Substitutions in a minibinder against a DUF4192 family protein

The target is a DUF4192 family protein from Actinomycetes.

Target sequence: MFRRTPMTSRLDHTVRLTRPADFIAIVPYMLGFHPERSIVAMAFEPAADPQATARGLRFSMRVDLPDRSEDTPDLAQHFADLLTRNDAERAMLIGYGPGWHVTPVIDAVRGALSEAGIDTIDALRVEGGRYWSYTCPDPDCCSPNGVPYDAGSNPAAAAAVFAGYVARPDRAALEAMLAPAGGQDREQVRAATREACAQAAQSAH

Starting binder: MIKKRKLKTSNGDIAYLFETEDGRIIFEIFRNGKVVQILSWPKGYGSLDDVLDIVKDLFPDIEEVDEDDF

This is the structural model for those sequences.
């Protein structure tokens, strides 16, 4: 079997991703927008370095949270299949949304990844500027009320901005970018998108 | 100008593979006009063609279709 040698990532500044907030902070720059009501997986290279770094990120994926609980097993298998086919050995999982929606999906995805031999670095839920870890047992570090985080001042986000990555404010802005050309309507959309991106970049300081 | 490739999944969803201005490569699947799935490869990972090969491995029976509107 042919093995592709990936080129070095341009997010190759030596920013270590050691805290949950570090992983959360880089997601929008990897996906191109800030996720909502979805599950994200970030796949990392095998553990030649025991700590994840932005340099070791191989790819990311995001899928909407399912509307129906009966769709959760297929979604979980989909994550395992995609990560396996992309040679992932370690993954960070982040669910965006309320606990009742995210928790059963994260549990199913973790189970499917475990069955596939993929190590989960951590599994997080993000809601309202706070995160919860599904793997942390320490209530002093992992408050049941959630841990506040500030992605805008996080060094990982700053490194992404310095490397020239841009995060759009939401999925709709990215979808507008792909729309067919429409003259002046497209220019108004581009101007709004540029303004939103400039505001997000300033917020990262 | 964003270079992009248009694809169709085995269940008929439309997908796009493109490189962003900041050098990421993004694969998006649309259903009913909404993005339902995104894969992202970081800046400097490879060429669009390199990632297209990966996408074909990830989604068997995916077909590249003409970018021209029908």
């Amino acid at each position: 079997m042919f093995r592709r040698t990936p080129m070095t990532s341009r997010l190759d500044h030596t920013v270590r991703l050691t805290r949950p907030a570090d992983f959360i902070a880089i997601v929008p720059y990897m996906l191109g927008f800030h996720p909502e009501r979805s599950i994200v997986a970030m796949a990392f290279e095998p553990a030649a370095d025991p700590q994840a770094t932005a340099r070791g990120l191989r790819f990311s994926m995001r899928v909407d949270l399912p509307d129906r609980s009966e769709d959760t097993p297929d979604l979980a298998q989909h994550f395992a299949d995609l990560l396996t086919r992309n040679d992932a050995e370690r993954a960070m999982l982040i669910g965006y949304g309320p606990g009742w929606h995210v928790t059963p999906v994260i549990d199913a995805v973790r189970g499917a990844l475990s069955e596939a031999g993929i190590d989960t670095i951590d599994a997080l839920r993000v809601e309202g500027g706070r995160y919860w870890s599904y793997t942390c047992p320490d209530p002093d570090c992992c408050s049941p009320n959630g841990v506040p985080y500030d992605a805008g001042s996080n060094p990982a986000a700053a490194a992404a901005v310095f490397a020239g990555y841009v995060a759009r404010p939401d999925r709709a802005a990215l979808e507008a970018m792909l729309a067919p050309a429409g003259g002046q309507d497209r220019e108004q959309v581009r101007a709004a998108t540029r303004e939103a991106c400039a505001q997000a970049a300033q917020s990262a300081h | 100008m964003i270079k992009k490739r248009k694809l169709k999944t085995s269940n008929g969803d439309i997908a796009y593979l493109f490189e962003t201005e900041d050098g990421r490569i993004i694969f998006e699947i649309f259903r009913n006009g909404k993005v339902v799935q995104i894969l992202s490869w970081p800046k400097g990972y490879g060429s669009l063609d390199d990632v297209l090969d990966i996408v074909k491995d990830l989604f068997p029976d995916i077909e590249e279709v003409d970018e021209d509107d029908f």

The structures and binding effects described here all come from computation, with none measured experimentally.

The first mutant of the binder combines Val36→Ile and Gln37→Ala, and is predicted to be neutral. Both sit on strand 4, where position 36 only grazes the target before and after. Alanine gives up Gln37's packing against target Val63 and His78 and its hydrogen bond to that histidine. The binder shifts and its Lys34 pairs with target Asp67, which may compensate. The starting design remains the reference.

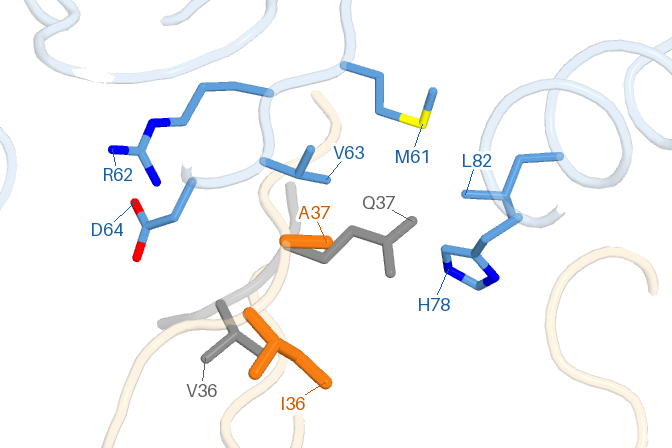
Val36→Ile and Gln37→Ala near target Val63, Asp64 and His78, with old side chains gray, new ones orange and target residues blue. These views use one predicted model apiece and draw its polar contacts as dashes; the discussion ignores those that don't recur across predictions.

Pairing Gln37→Ala with Tyr45→Ile is predicted to impair binding. The model cannot place this mutant reliably, so its contacts are unknown. In the reference, the loop residue Tyr45 rests on target Pro6. Since Ala37 was tolerated before, suspicion falls on Ile45 or the combination.

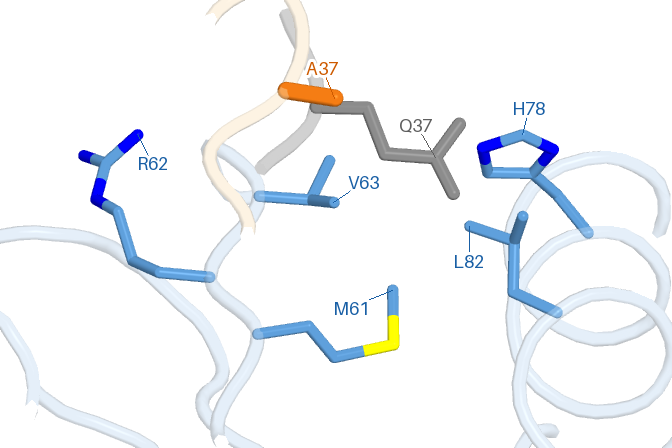
Gln37→Ala beside target Val63 and His78.

With Glu28→Arg and Ser40→Glu, the binder is much less likely to bind, by the model, and has no dependable placement. Glu28, on strand 3, only brushed target Leu174 and Leu178, while Ser40, on strand 4, hydrogen-bonded to the backbone of target Met30 and lay against Leu31. Either new charge could be costly in such greasy surroundings.

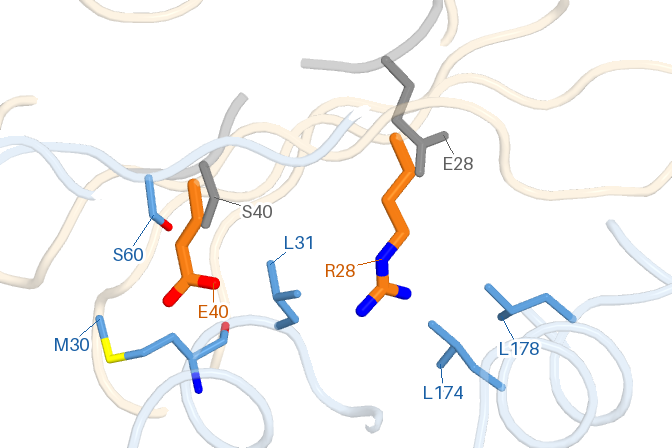
Glu28→Arg and Ser40→Glu with target Met30, Leu31, Leu174 and Leu178.

Glu28→Trp with Lys43→Gln leaves predicted binding about the same. The large indole reaches target Leu174 and Leu178 properly. In the loop after strand 4, Gln43 preserves lysine's hydrogen bonds to target Ala163 and Tyr165 but loses contact with Arg10. The gain and loss may cancel.

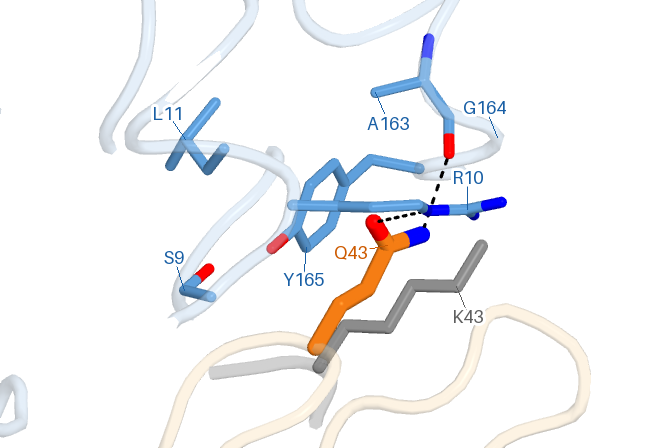
Lys43→Gln near target Arg10, Ala163 and Tyr165.

Lys34→Arg and Ile38→Gln, both on strand 4, are predicted to improve binding greatly. Ile38 lay against target Phe33 and Arg62. Glutamine retains the Phe33 contact and the backbone pairing with Arg62, and adds packing and a hydrogen bond at target Leu31, whose backbone offers a polar partner that isoleucine's side chain cannot use. Arg34 sits near target Arg171, hardly an obvious benefit given their like charges. The binder also shifts, gaining hydrogen bonds from Arg24, Val35 and Trp41 to target Met30, Arg62 and Asn86, respectively. Neither substitution can be credited alone, and both enter the new reference.

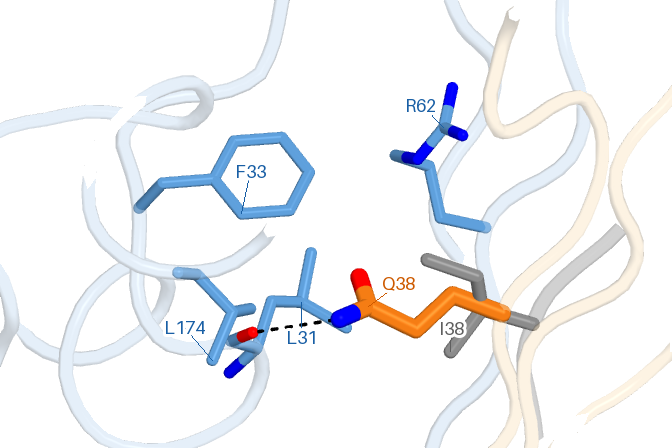
Ile38→Gln among target Leu31, Phe33 and Arg62.

Gly33→Leu plus Gln37→His is predicted to be strongly deleterious. Leu33 gives a previously uninvolved loop position a contact with target Ala192, and His37 reproduces glutamine's interactions with target Val63 and His78. Binder Arg24 loses its bond to target Met30, but the contacts scarcely explain so large a drop. Losing a flexible glycine may strain the loop.

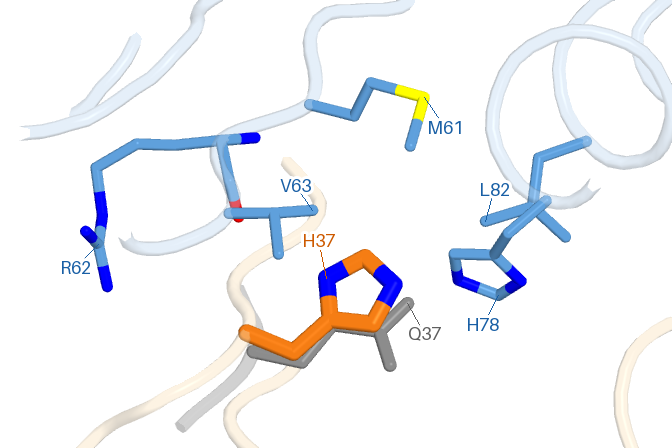
Gln37→His beside target Arg62, Val63 and His78.

The model finds Arg24→Leu with Gln38→Asn neutral. On strand 3, leucine trades arginine's hydrogen bonds to the backbone of target Tyr29, Met30 and Val166 for nonpolar contact with Met30 and Tyr165. The shorter Asn38 bonds to target Arg62 instead of Leu31, and the shifted binder gains a salt bridge from Asp22 to target Arg168. The old bonds appear replaceable.

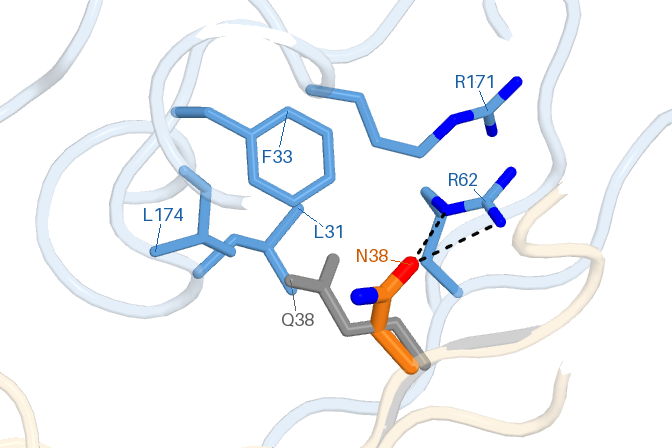
Gln38→Asn near target Leu31, Phe33 and Arg62.

Gln38→Glu and Ser40→Met make little predicted difference. Both give up side-chain hydrogen bonds to the target backbone, at Leu31 and Met30 respectively, though Met40 now nestles against Met30. Their own backbones still pair with target Arg62 and Ser60, suggesting that this strand pairing matters more than those side-chain bonds.

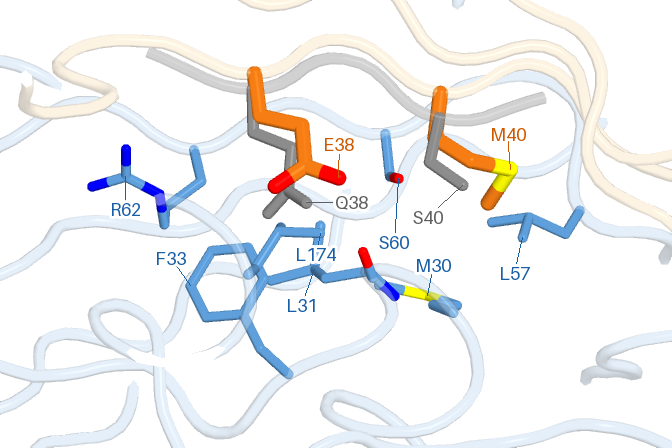
Gln38→Glu and Ser40→Met with target Met30, Leu31, Ser60 and Arg62.

A mutant carrying Glu28→Leu and Pro42→Gly is less likely to bind, by the model. Leu28 hardly reaches target Leu178. Just past strand 4, Gly42 exchanges proline's packing against target Arg58 for a backbone hydrogen bond, while binder Arg24 and Ser40 lose bonds to target Val166 and Met30. Replacing a rigid proline may loosen this stretch.

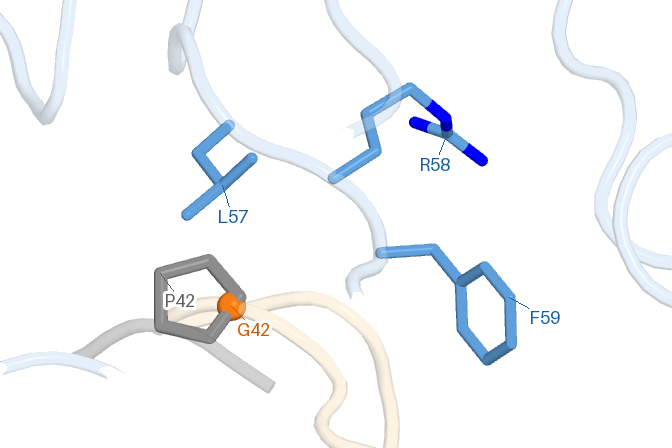
Pro42→Gly beside target Arg58 and Phe59.

Glu21→Asp with Tyr45→His is predicted to be neutral. Both are loop positions with little at stake in this reference: residue 21 makes no lasting contact, and either ring at 45 merely skims target Arg58.

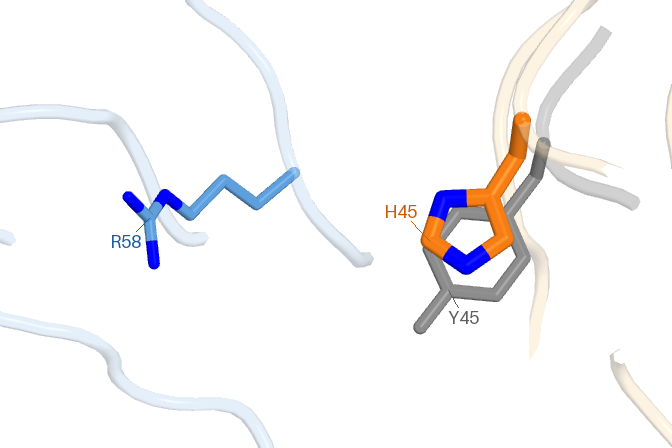
Tyr45→His near target Arg58.

Predicted binding falls sharply with Asp22→Gly and Leu39→Asn. Glycine removes a loop hydrogen bond to the backbone of target Val166. Leu39, on strand 4, lay among target Phe59, Met61 and Leu82, and asparagine no longer reaches Leu82. A polar amide probably suits this hydrophobic patch poorly, although the binder also shifts and loses contacts with target Leu178.

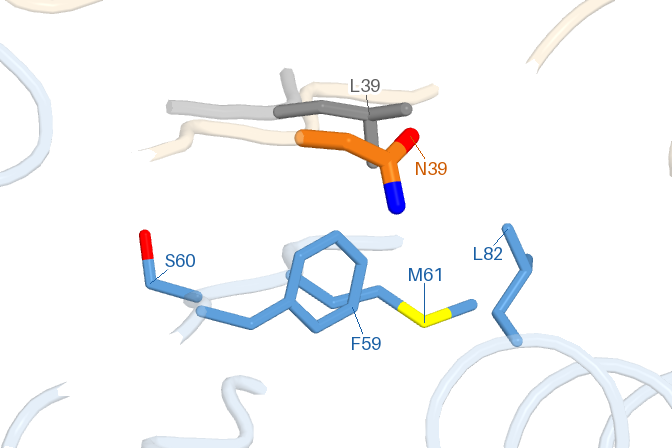
Leu39→Asn among target Phe59, Met61 and Leu82.

Trp41→Asp together with Leu58→Phe is predicted to impair binding severely, and the model settles on no convincing complex. Trp41, on strand 4, covered target Phe59 and hydrogen-bonded to Asn86, while Leu58, in helix 1, met target Leu82 and Arg85. A small acid cannot supply tryptophan's nonpolar surface, and phenylalanine may crowd the target helix.

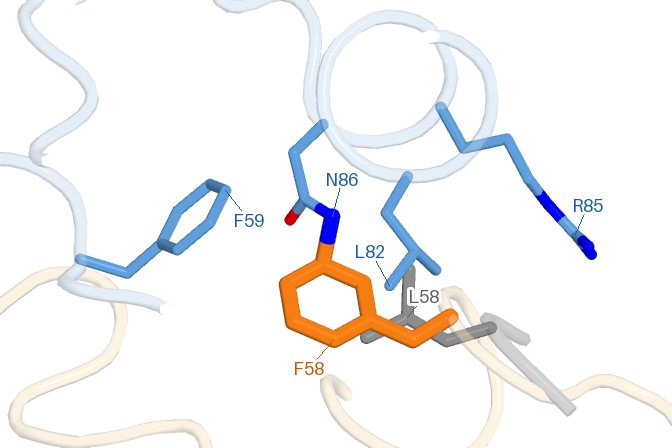
Leu58→Phe near target Leu82, Arg85 and Asn86.

Phe18→Met and Gln37→Leu make binding far less likely, by the model. Met18, on strand 2, loses the ring's contact with target Leu178. Leu37 cannot make glutamine's hydrogen bond to target His78, and the shifted binder also loses the contact between Leu39 and target Leu82. Because alanine was once tolerated at 37, the missing bond is unlikely to be the whole explanation.

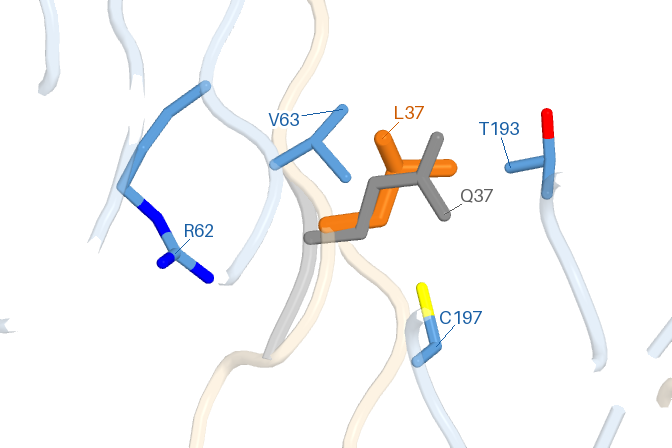
Gln37→Leu near target Arg62 and Val63, with the old binder laid onto the new pose.

Tyr16→His with Val35→Tyr is predicted to be deleterious. Position 16, on strand 2, stays clear of the target. On strand 4, Val35 made backbone hydrogen bonds to target Arg62 and Arg171. Tyrosine leans on those residues and Phe33 but loses the bonds, perhaps because its bulk displaces the strand.

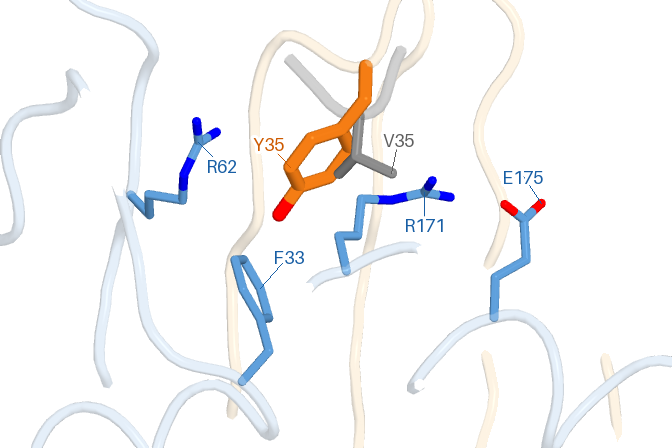
Val35→Tyr among target Phe33, Arg62, Arg171 and Glu175.

Ile26→Trp and Gly33→Tyr have no clear effect on predicted binding. Trp26, on strand 3, makes fuller contact with target Leu31, possibly offset by binder Ser40 losing its bond to target Met30. Tyr33 finds no steady partner, and its tolerance suggests that glycine is not essential there.

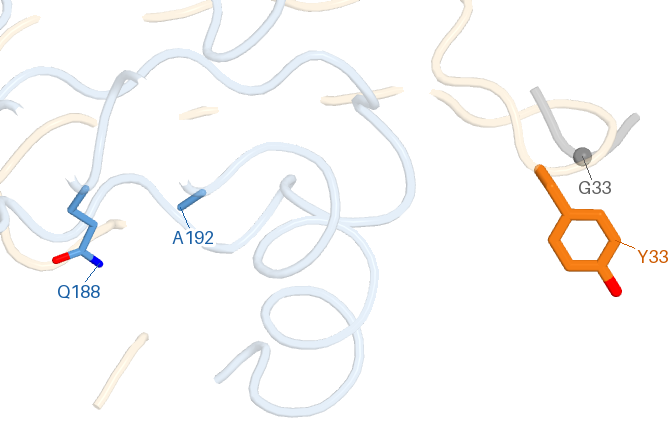
Gly33→Tyr with target Gln188 and Ala192.

Lys43→Ser with Leu58→Val is predicted to be beneficial. Position 43 is marginal in both forms, passing from a faint touch on target Ala163 to one on Thr8. Valine keeps leucine's contacts with target Leu82 and Arg85, and a shift brings binder Ile54 against Arg85 too. A smaller side chain may let helix 1 seat better, though its effect is not isolated. Both substitutions join the reference.

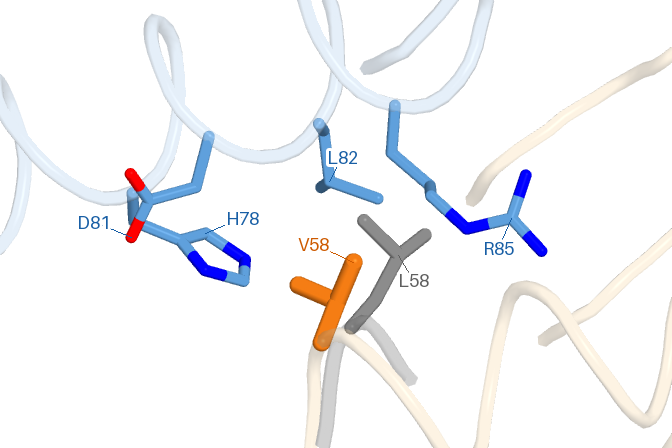
Leu58→Val near target Leu82 and Arg85, with the old binder laid onto the new pose.

Val35→Ile and Val58→Met are predicted to impair binding. Ile35 keeps the backbone bond to target Arg62 but loses valine's interactions with Arg171 and Glu175. Met58 still meets target Leu82 and Arg85, yet binder Ile54 and Asp57 no longer rest against Arg85. Extra bulk may be unwelcome at both positions.

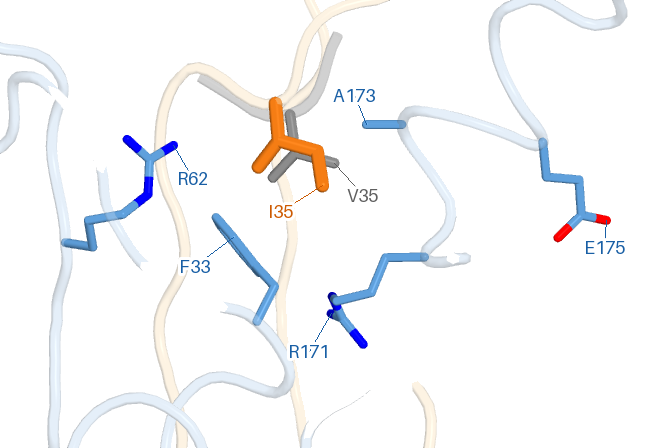
Val35→Ile near target Arg62, Arg171 and Glu175.

By the model, Val36→Ala with Asp57→Asn lowers the likelihood of binding. Ala36 retains backbone pairing with target Asp64 but loses valine's side-chain contact with it. In helix 1, uncharged Asn57 still touches target Arg85 but cannot form aspartate's salt bridge. Either loss could account for the decline.

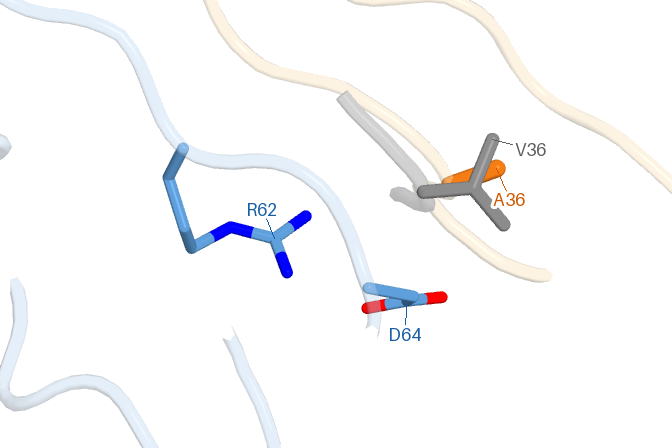
Val36→Ala beside target Arg62 and Asp64.

The best design overall carries Lys34→Arg, Ile38→Gln, Lys43→Ser and Leu58→Val. It is predicted to bind far better than the starting design, with a confidently modelled interface.

Final binder: MIKKRKLKTSNGDIAYLFETEDGRIIFEIFRNGRVVQQLSWPSGYGSLDDVLDIVKDVFPDIEEVDEDDF

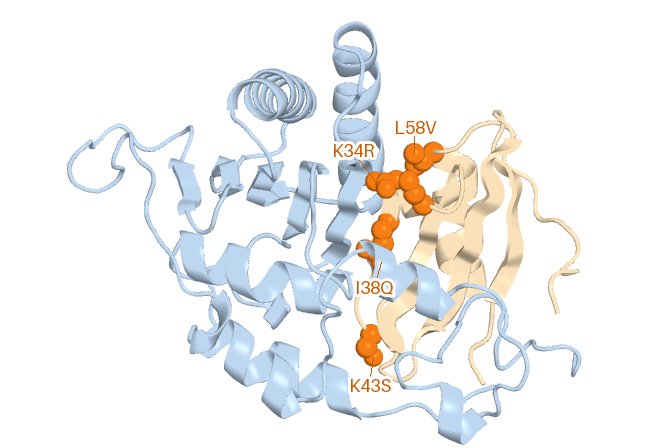
The final complex, with the target pale blue, the binder pale orange and side chains that differ from the start as orange spheres.

The predictions favor a binder whose strand 4 pairs with the target backbone at Ser60, Arg62 and Asp64. Along that strand they favor compact valines at 35 and 36, glutamine at 37 against target His78, and a polar residue at 38, where glutamine, asparagine and glutamate all appear workable. Leu39 and Trp41 supply hydrophobic cover around target Phe59, followed by a rigid Pro42. Binder Arg24 bonds to the backbone of target Tyr29 and Met30, though leucine can be accommodated. In helix 1, the favored arrangement is a small hydrophobic residue at 58 against target Leu82, with Ile54 and an acidic Asp57 meeting target Arg85.

The predictions argue against extra bulk at binder positions 35 and 58, small polar or charged replacements at 39 and 41, histidine or leucine at 37, and glutamate at 40. Each of these was tried alongside another substitution, so the preferences at individual positions remain inferences.